Interviewer: The binder covers a strand edge and a neighbouring helical face on its target, a coenzyme F420:L-glutamate ligase-like domain-containing protein from Flaviflexus.

Target sequence: MEAPRSSLLAVAVPGIPQATTKDDVPALISPALNTLVWPDRAVGLTQGDIIVIARKLVAICEGRLVKEGTAKEDALSEGNSPRGISVLPPEDPRTSAREIRRGLDARFGGRPGLIITGPGELLSAAGIDSTIGSADLRRSLAATAEVLMNAYPDHPVVAIRGLGHLLTYEDQD

Starting minibinder: PPPETITITLDDDDDDDDDDDDDGITITFTKGGKLIEKKLSKKSKKTLKNLVKVLKKDAKKNGKYPFVKLK

Predicted starting complex, target first:
């Protein structure tokens, strides 16, 4: 084994199915996360990963669907929507992030940091220590994940490895 | 094929003379195992450089950041 290398990796997670209102976010994304191959050939999640999830995936799973035109100012514009349907933002993205963390913890035995992001916007971040993981850092991580999501619109989940010392087990502050 | 990655490597080198890149920071983009430097927009490259700046700022504020380690 060689000396540890210092790097930060951000990976667009392949194989995430199209979300439906019947999906539970942890259950939907866990199979792809279980088989994710990192550039160093490690497989799956490990302690210290941050998962960034597009707000539209979360919103769809939470049933945030309205008739097209009903709430035009609030409707999400990114990505595809079902015909005649607009998608609203998650109603409580802080709670969503916390619940998703817990669902992933139950499946992987390690609780990742969890960020929900939209275009140009951080909606929530759970499990990142606010005393050492600044608001600027959290926003920058969300923006970095969006680089990958914009390059690959069918990849609504990005995994980030290398910042495990920023993570806390507790969901809130 | 390997997934798309952004690799940011932080070196412990302090150099003020640089035009678009901090010393000791390498940003690598890959798709299917091939480097794809020209496919990122200028906005996306700026976003990644900003992440590097924020990482360095937070490391200085909190003392020495532990090096990010992969096995």
């Amino acid at each position: 084994m060689e000396a540890p290398r210092s790097s930060l990796l951000a990976v667009a997670v392949p194989g995430i199915p199209q979300a439906t209102t019947k999906d539970d976010v942890p259950a939907l994304i866990s199979p792809a996360l279980n088989t994710l191959v990192w550039p160093d050939r490690a497989v799956g999640l490990t302690q210290g990963d941050i998962i960034v999830i597009a707000r539209k995936l979360v919103a769809i799973c939470e049933g945030r669907l309205v008739k097209e035109g009903t709430a035009k100012e609030d409707a999400l514009s990114e990505g595809n929507s079902p015909r005649g349907i607009s998608v609203l933002p998650p109603e409580d993205p802080r709670t969503s992030a916390r619940e998703i963390r817990r669902g992933l913890d139950a499946r992987f035995g390690g609780r990742p940091g969890l960020i929900i992001t939209g275009p140009g916007e951080l909606l929530s971040a759970a499990g990142i220590d606010s005393t050492i993981g600044s608001a600027d850092l959290r926003r920058s991580l969300a923006a970095t994940a969006e680089v990958l999501m914009n390059a690959y619109p069918d990849h609504p989940v990005v995994a980030i490895r290398g910042l495990g010392h920023l993570l806390t087990y507790e969901d809130q502050d | 094929p390997p997934p798309e990655t952004i690799t940011i490597t932080l070196d412990d080198d302090d150099d003020d003379d640089d035009d678009d890149d901090d010393d000791g920071i390498t940003i690598t983009f890959t798709k299917g195992g091939k480097l794809i430097e020209k496919k990122l927009s200028k906005k996306s490259k700026k976003t990644l450089k900003n992440l590097v700046k924020v990482l360095k700022k937070d490391a200085k504020k909190n003392g020495k950041y532990p090096f990010v380690k992969l096995k």

How do they meet?

Designer: The binder's first strand pairs with the target's Leu8 to Ala12, its helix lies along the target's Asp136 to Val147, and its tail reaches the target's Ser6 and His165. Nothing here is measured: every structure and outcome is a computed prediction.

Interviewer: What does the first trial, Leu10Ile in the binder's first strand, do?

Designer: It is expected to help, and becomes the current lead. Both side chains only graze target Ser6, so local contacts don't explain the gain. Elsewhere, binder Phe29 now meets target Leu148.

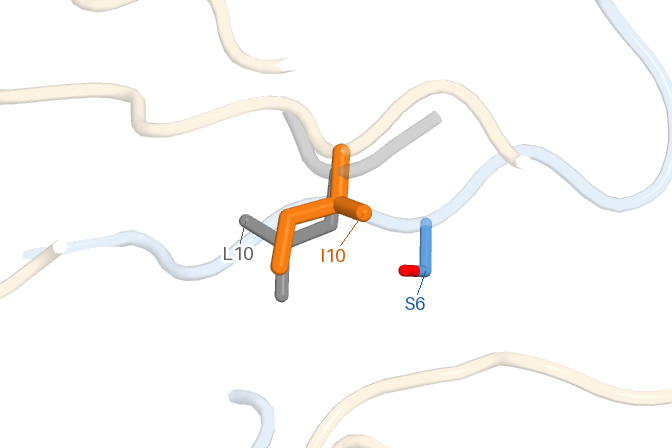
Leu10Ile near target Ser6, with the old side chain gray, the new one orange and target residues blue. Dashes in these pictures mark polar contacts in a single prediction; only those that persist from model to model count as bonds in the text.

Interviewer: And Glu4Ser with Pro66Asp, both in loops?

Designer: No real difference is expected, so the current lead stays. Serine finds target Tyr152, while aspartate loses proline's contact with target Leu163 and its backbone hydrogen bond to His165. These may cancel.

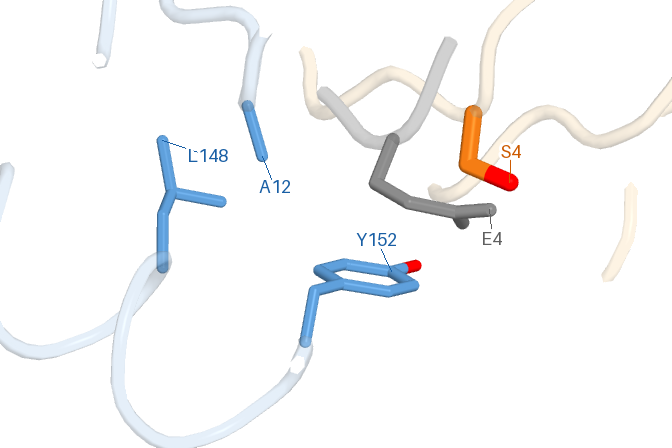
Glu4Ser beside target Ala12, Leu148 and Tyr152.

Interviewer: What about Thr7Met, Thr9Trp and Asn50Tyr?

Designer: That set is expected to hurt and is dropped. On the strand, methionine reaches target Pro39, but tryptophan only brushes Leu8. On the helix, position 50 switches its hydrogen bond from target Ser140 to Asp136. No single change can be blamed.

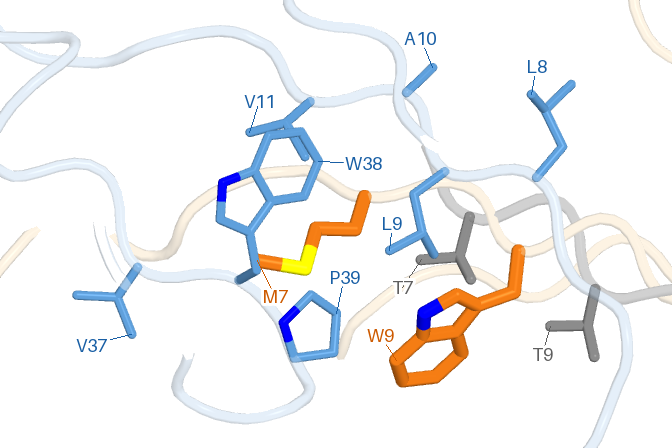
Thr7Met and Thr9Trp near target Leu8 to Val11 and Pro39, with the old binder overlaid on the new pose.

Interviewer: Leu51His, in the binder's helix?

Designer: Expect it to hurt badly; it isn't kept. Leucine rests against target Ser140 and Thr144, whereas histidine leaves no reliable predicted placement. Hydrophobic target residues lie nearby, so histidine may be too polar.

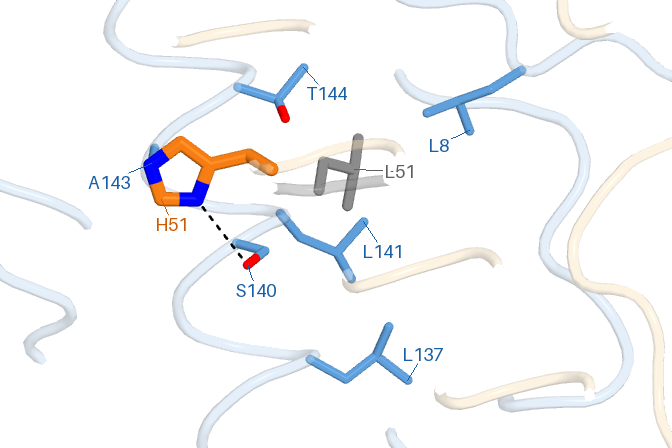
Leu51His among target Leu8, Leu137, Ser140, Leu141 and Thr144.

Interviewer: How about Ile10Thr with Ser44Val?

Designer: The pair is expected to hurt, so we keep the current lead. Position 10 still skims target Ser6, and position 44, in the helix, still touches target Val147. The contacts offer no explanation.

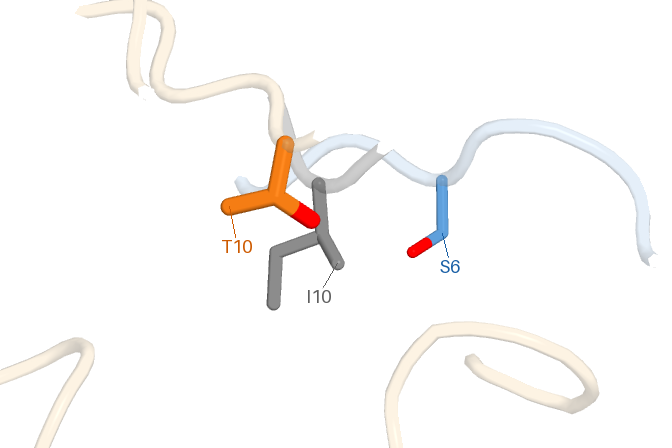
Ile10Thr near target Ser6.

Interviewer: Glu4Arg, Pro66Ile and Lys69Arg, all in loops?

Designer: Together they are expected to hurt, and none stays. Arg4 gains a backbone bond to target Ala12 and contacts with Tyr152 and His155. But Ile66 loses proline's bond to target His165, and binder Phe67 leaves target Ser7 and Leu8. The loosened tail may outweigh the gain.

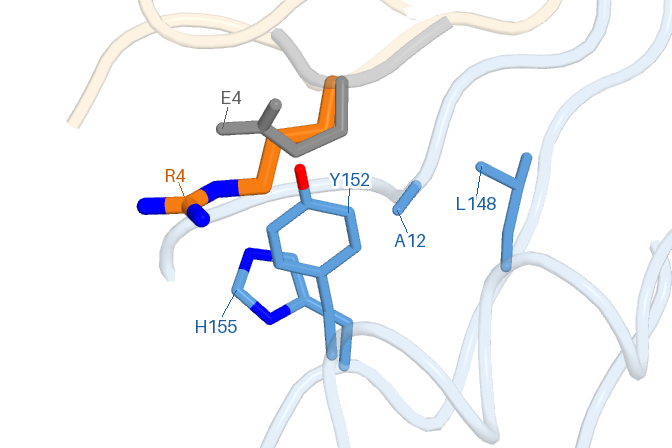
Glu4Arg beside target Ala12, Tyr152 and His155.

Interviewer: What happens with Thr7Ile, Asp11Ser and Asp12Ile along the first strand?

Designer: They are expected to help, and all enter the current lead. Where threonine hardly made contact, Ile7 lies against the nonpolar target residues Val11 and Pro39. Neither aspartate had a steady partner; now Ser11 hydrogen-bonds to target Ser7, and Ile12 pairs its backbone with target Ser6. Longer strand pairing plausibly contributes, though the credit is shared.

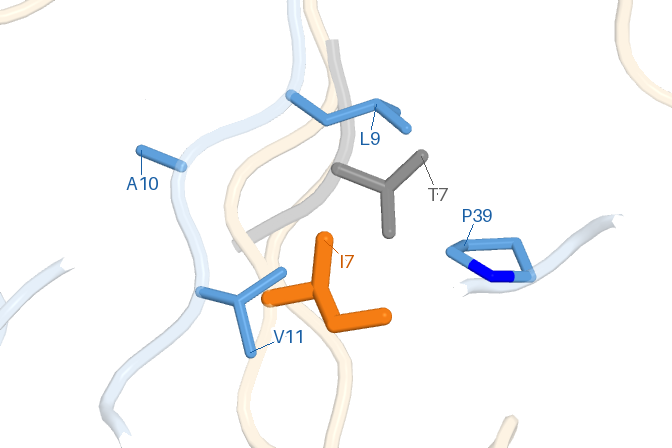
Thr7Ile near target Leu9, Val11 and Pro39, with the old binder overlaid on the new pose.

Interviewer: Then Ile12Val?

Designer: The expected effect is negligible, and isoleucine stays. Valine loses the backbone bond to target Ser6, and binder Leu70 slips off target Ser7 and Leu9, so those contacts seem dispensable here.

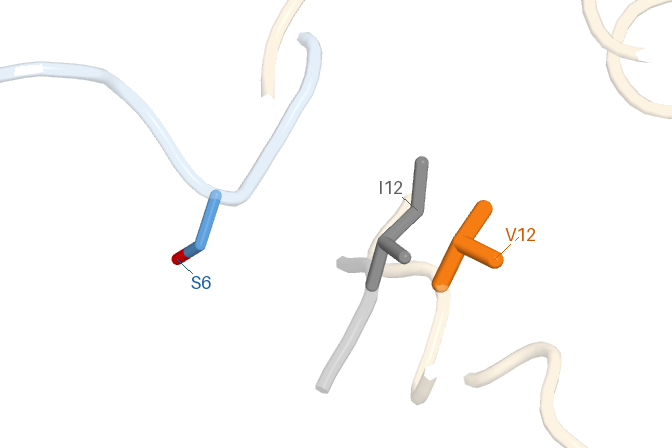
Ile12Val beside target Ser6.

Interviewer: And Leu51Trp with Asp58His, in the helix?

Designer: This pair is expected to help, making a new current lead. Tryptophan extends beyond leucine's reach to target Leu8, Leu137 and Leu141, and hydrogen-bonds to Thr144. A broad ring with one donor seems suited to that mostly hydrophobic patch. Position 58 trades a bond with target Ser134 for one to Ile132's backbone, so either change could contribute.

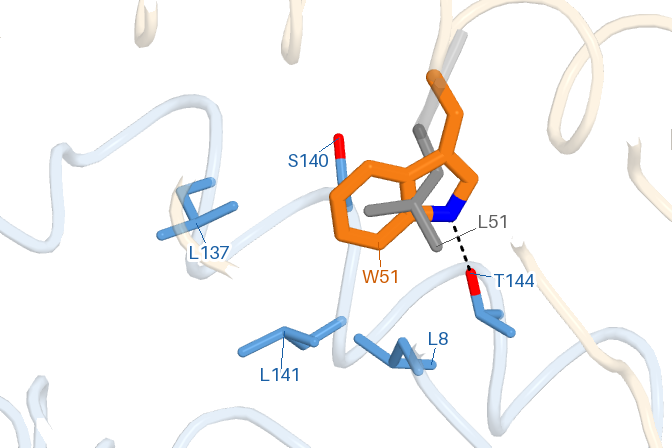
Leu51Trp among target Leu8, Leu137, Ser140, Leu141 and Thr144.

Interviewer: Trp51Arg, Val54Gln and Phe67Gln?

Designer: They are expected to hurt severely and are discarded. No dependable binding arrangement emerges. Besides tryptophan's contacts, the design gives up valine's with target Asp136 and Leu137, and phenylalanine's with target Ser6 to Leu8 and Leu163. Lost hydrophobic packing is a likely cause.

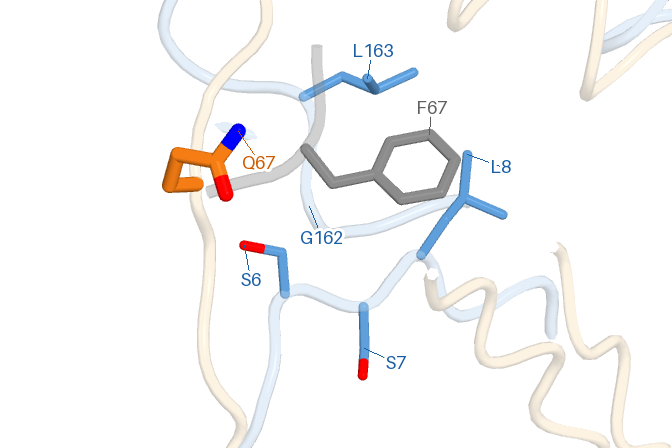
Phe67Gln near target Ser6, Ser7, Leu8 and Leu163, with the variant overlaid on the earlier pose.

Interviewer: What of Thr47Ile in the helix and Lys71Asn at the tail's end?

Designer: These are expected to help, and both join the current lead. Isoleucine keeps threonine's partners, target Ala143 and Val147, and probably matches their nonpolar character better. Asn71 makes only glancing contact, but neighbouring Leu70 gains a backbone bond to target Arg5. The two effects can't be separated.

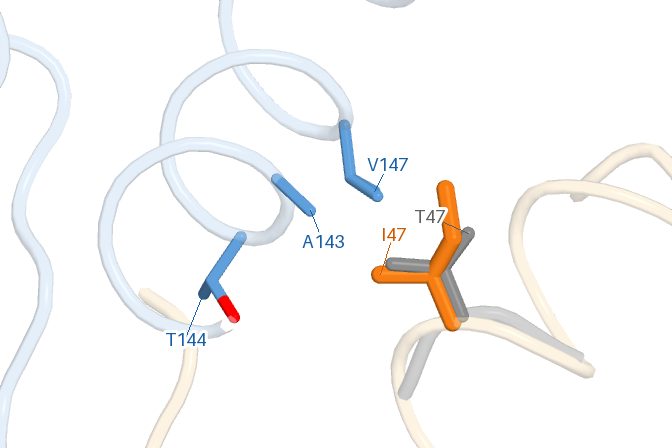
Thr47Ile beside target Ala143, Thr144 and Val147.

Interviewer: Lys39Glu, in a binder loop?

Designer: It is expected to be neutral and isn't adopted. Neither residue has a steady target contact, which probably explains why reversing the charge matters so little.

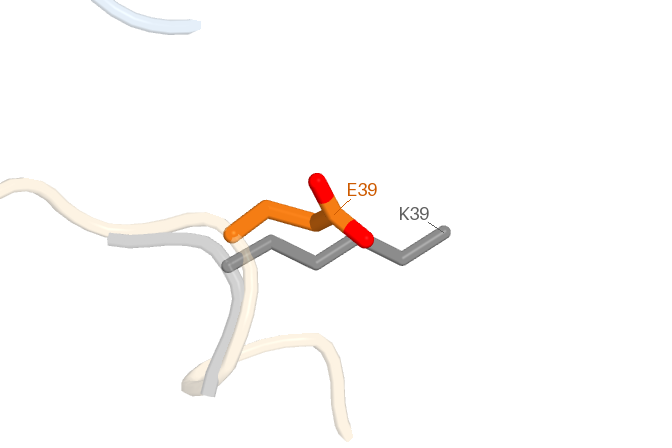
Lys39Glu, with no target residue close enough to draw.

Interviewer: And Lys39Glu combined with Trp51His and Phe67Gln?

Designer: That is expected to hurt greatly, so the current lead stands. Histidine swaps tryptophan's hydrogen bond with target Thr144 for one with Ser140 and loses Leu137. Glutamine leaves phenylalanine's site for target Gly162 and His165. Since Lys39Glu alone is neutral, suspicion falls on the other two.

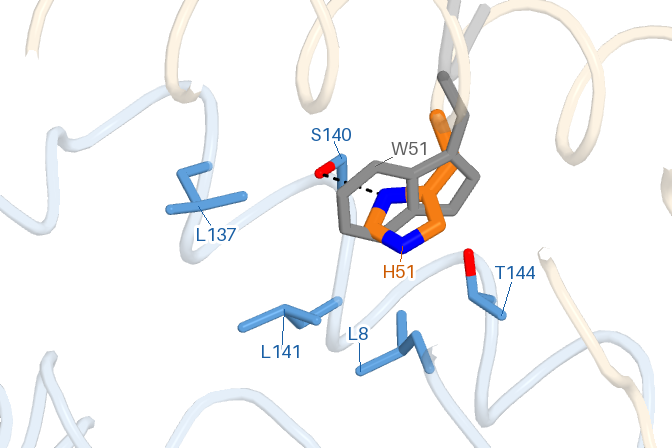
Trp51His among target Leu8, Leu137, Ser140, Leu141 and Thr144.

Interviewer: Ser44Ala, Val54Lys and Tyr65Gly?

Designer: Expect these to hurt heavily; they are set aside. Position 44 loses target Val147, and position 54 loses target Asp136 and Leu137. Tyr65 has no steady target contact, though glycine might loosen its loop. Any of them could be responsible.

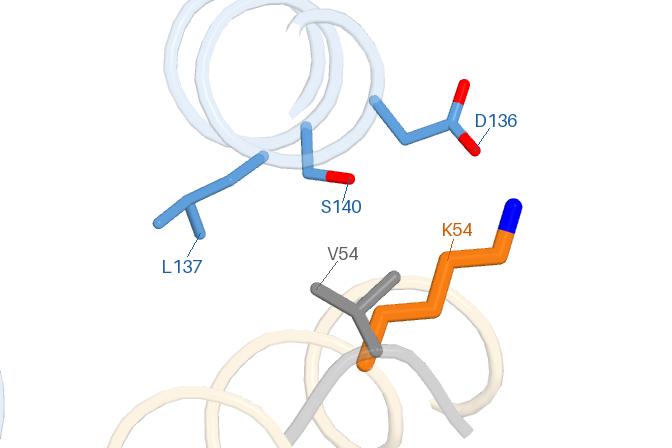
Val54Lys near target Asp136, Leu137 and Ser140.

Interviewer: What does Phe67Gln do alone?

Designer: By itself it is expected to hurt badly, so phenylalanine stays. Glutamine makes a backbone bond to target Gly162 but gives up the ring's contacts with Ser6, Ser7, Leu8 and Leu163. Binder Ile6 and Ile7 lose contacts too, suggesting that the ring steadies the wider interface.

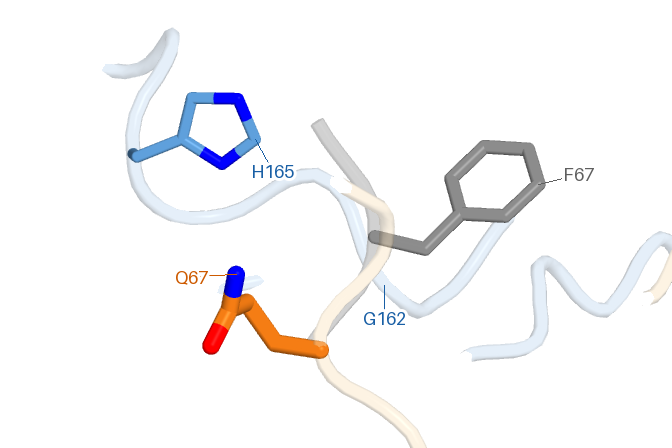
Phe67Gln near target Gly162 and His165, with the old binder overlaid on the new pose.

Interviewer: Thr26Glu, in the second strand, with Val54Lys?

Designer: The pair is expected to hurt a great deal and is dropped. Position 26 loses only a faint contact with target Arg5, while lysine gives up valine's hold on target Leu137. That makes lysine the likelier cause, without isolating it.

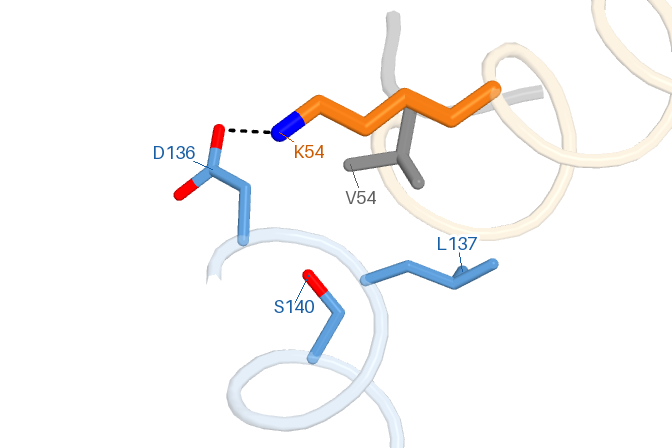
Val54Lys beside target Asp136, Leu137 and Ser140.

Interviewer: And Trp51His alone?

Designer: It is expected to hurt sharply, and tryptophan remains. Histidine still touches target Leu8, Leu141 and Thr144 and bonds to Ser140, but loses Leu137 and the Thr144 hydrogen bond. It fares far worse than both leucine and tryptophan, so this site seems to need hydrophobic surface more than an aromatic ring as such.

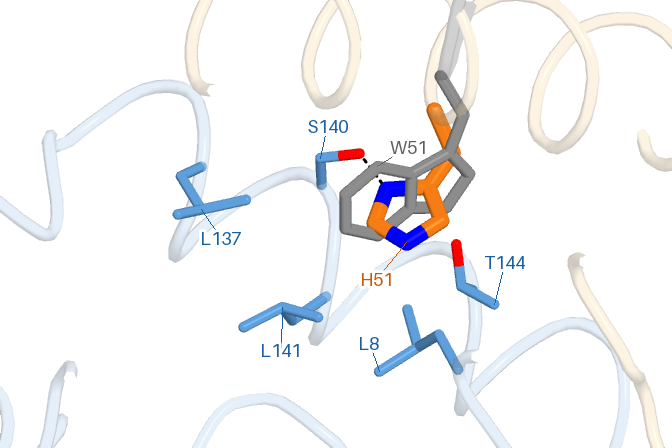
Trp51His beside target Leu8, Leu137, Ser140, Leu141 and Thr144.

Interviewer: What about Trp51His with Val54Lys?

Designer: Together they are expected to hurt severely, and neither is kept. Lysine forms a salt bridge with target Asp136 and histidine bonds to Ser140, but both positions lose Leu137 and the binder shifts. Those polar links apparently cannot replace the packing.

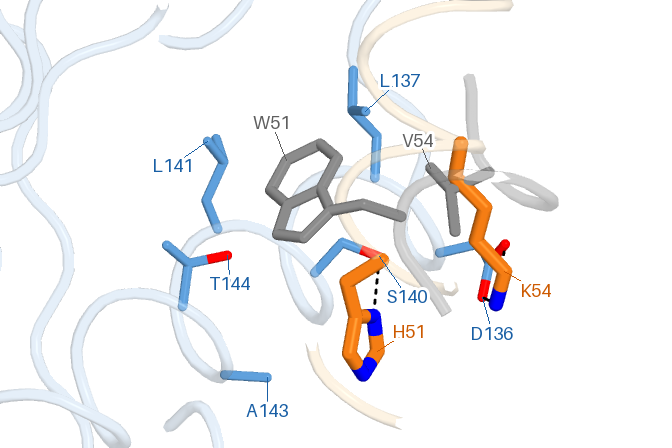
Trp51His and Val54Lys near target Asp136, Leu137, Ser140, Leu141, Ala143 and Thr144.

Interviewer: Which design comes out best overall?

Designer: The one carrying Thr7Ile, Leu10Ile, Asp11Ser, Asp12Ile, Thr47Ile, Leu51Trp, Asp58His and Lys71Asn. It is predicted to be far better than the start, with a confidently modelled interface.

Its sequence is: PPPETIIITISIDDDDDDDDDDDGITITFTKGGKLIEKKLSKKSKKILKNWVKVLKKHAKKNGKYPFVKLN

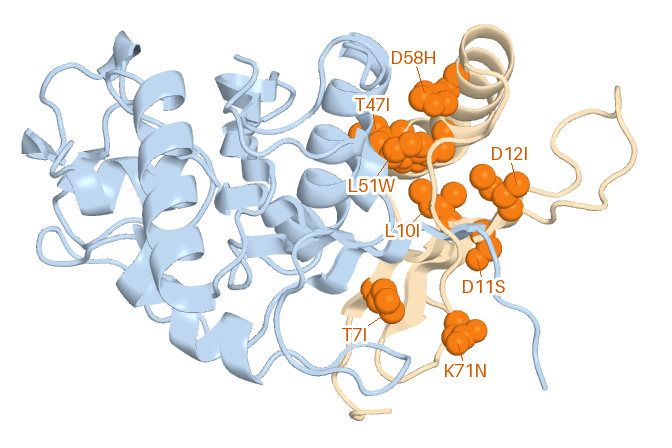
The final complex, with the target pale blue, the binder pale orange and side chains that differ from the start as orange spheres.

Interviewer: So what does this target want from a binder?

Designer: The predictions favor a strand whose backbone pairs along target Ser6 to Ala12, with isoleucines at binder positions 6, 7, 8 and 10, serine at 11, and isoleucine or valine at 12. On the helix, they favor nonpolar side chains: isoleucine at 47 against target Ala143 and Val147, tryptophan at 51 against Leu137 and Leu141 with a hydrogen bond to Thr144, and valine at 54 against Leu137. In the tail, they favor phenylalanine at 67 against target Leu8 and Leu163.

The clearest things to avoid are histidine at 51 and glutamine at 67, each predicted to be very damaging alone. Arginine at 51 and lysine or glutamine at 54 also look unfavorable, though they appear only alongside other changes. At these positions, the predictions favor keeping hydrophobic packing over trading it for a new hydrogen bond or salt bridge.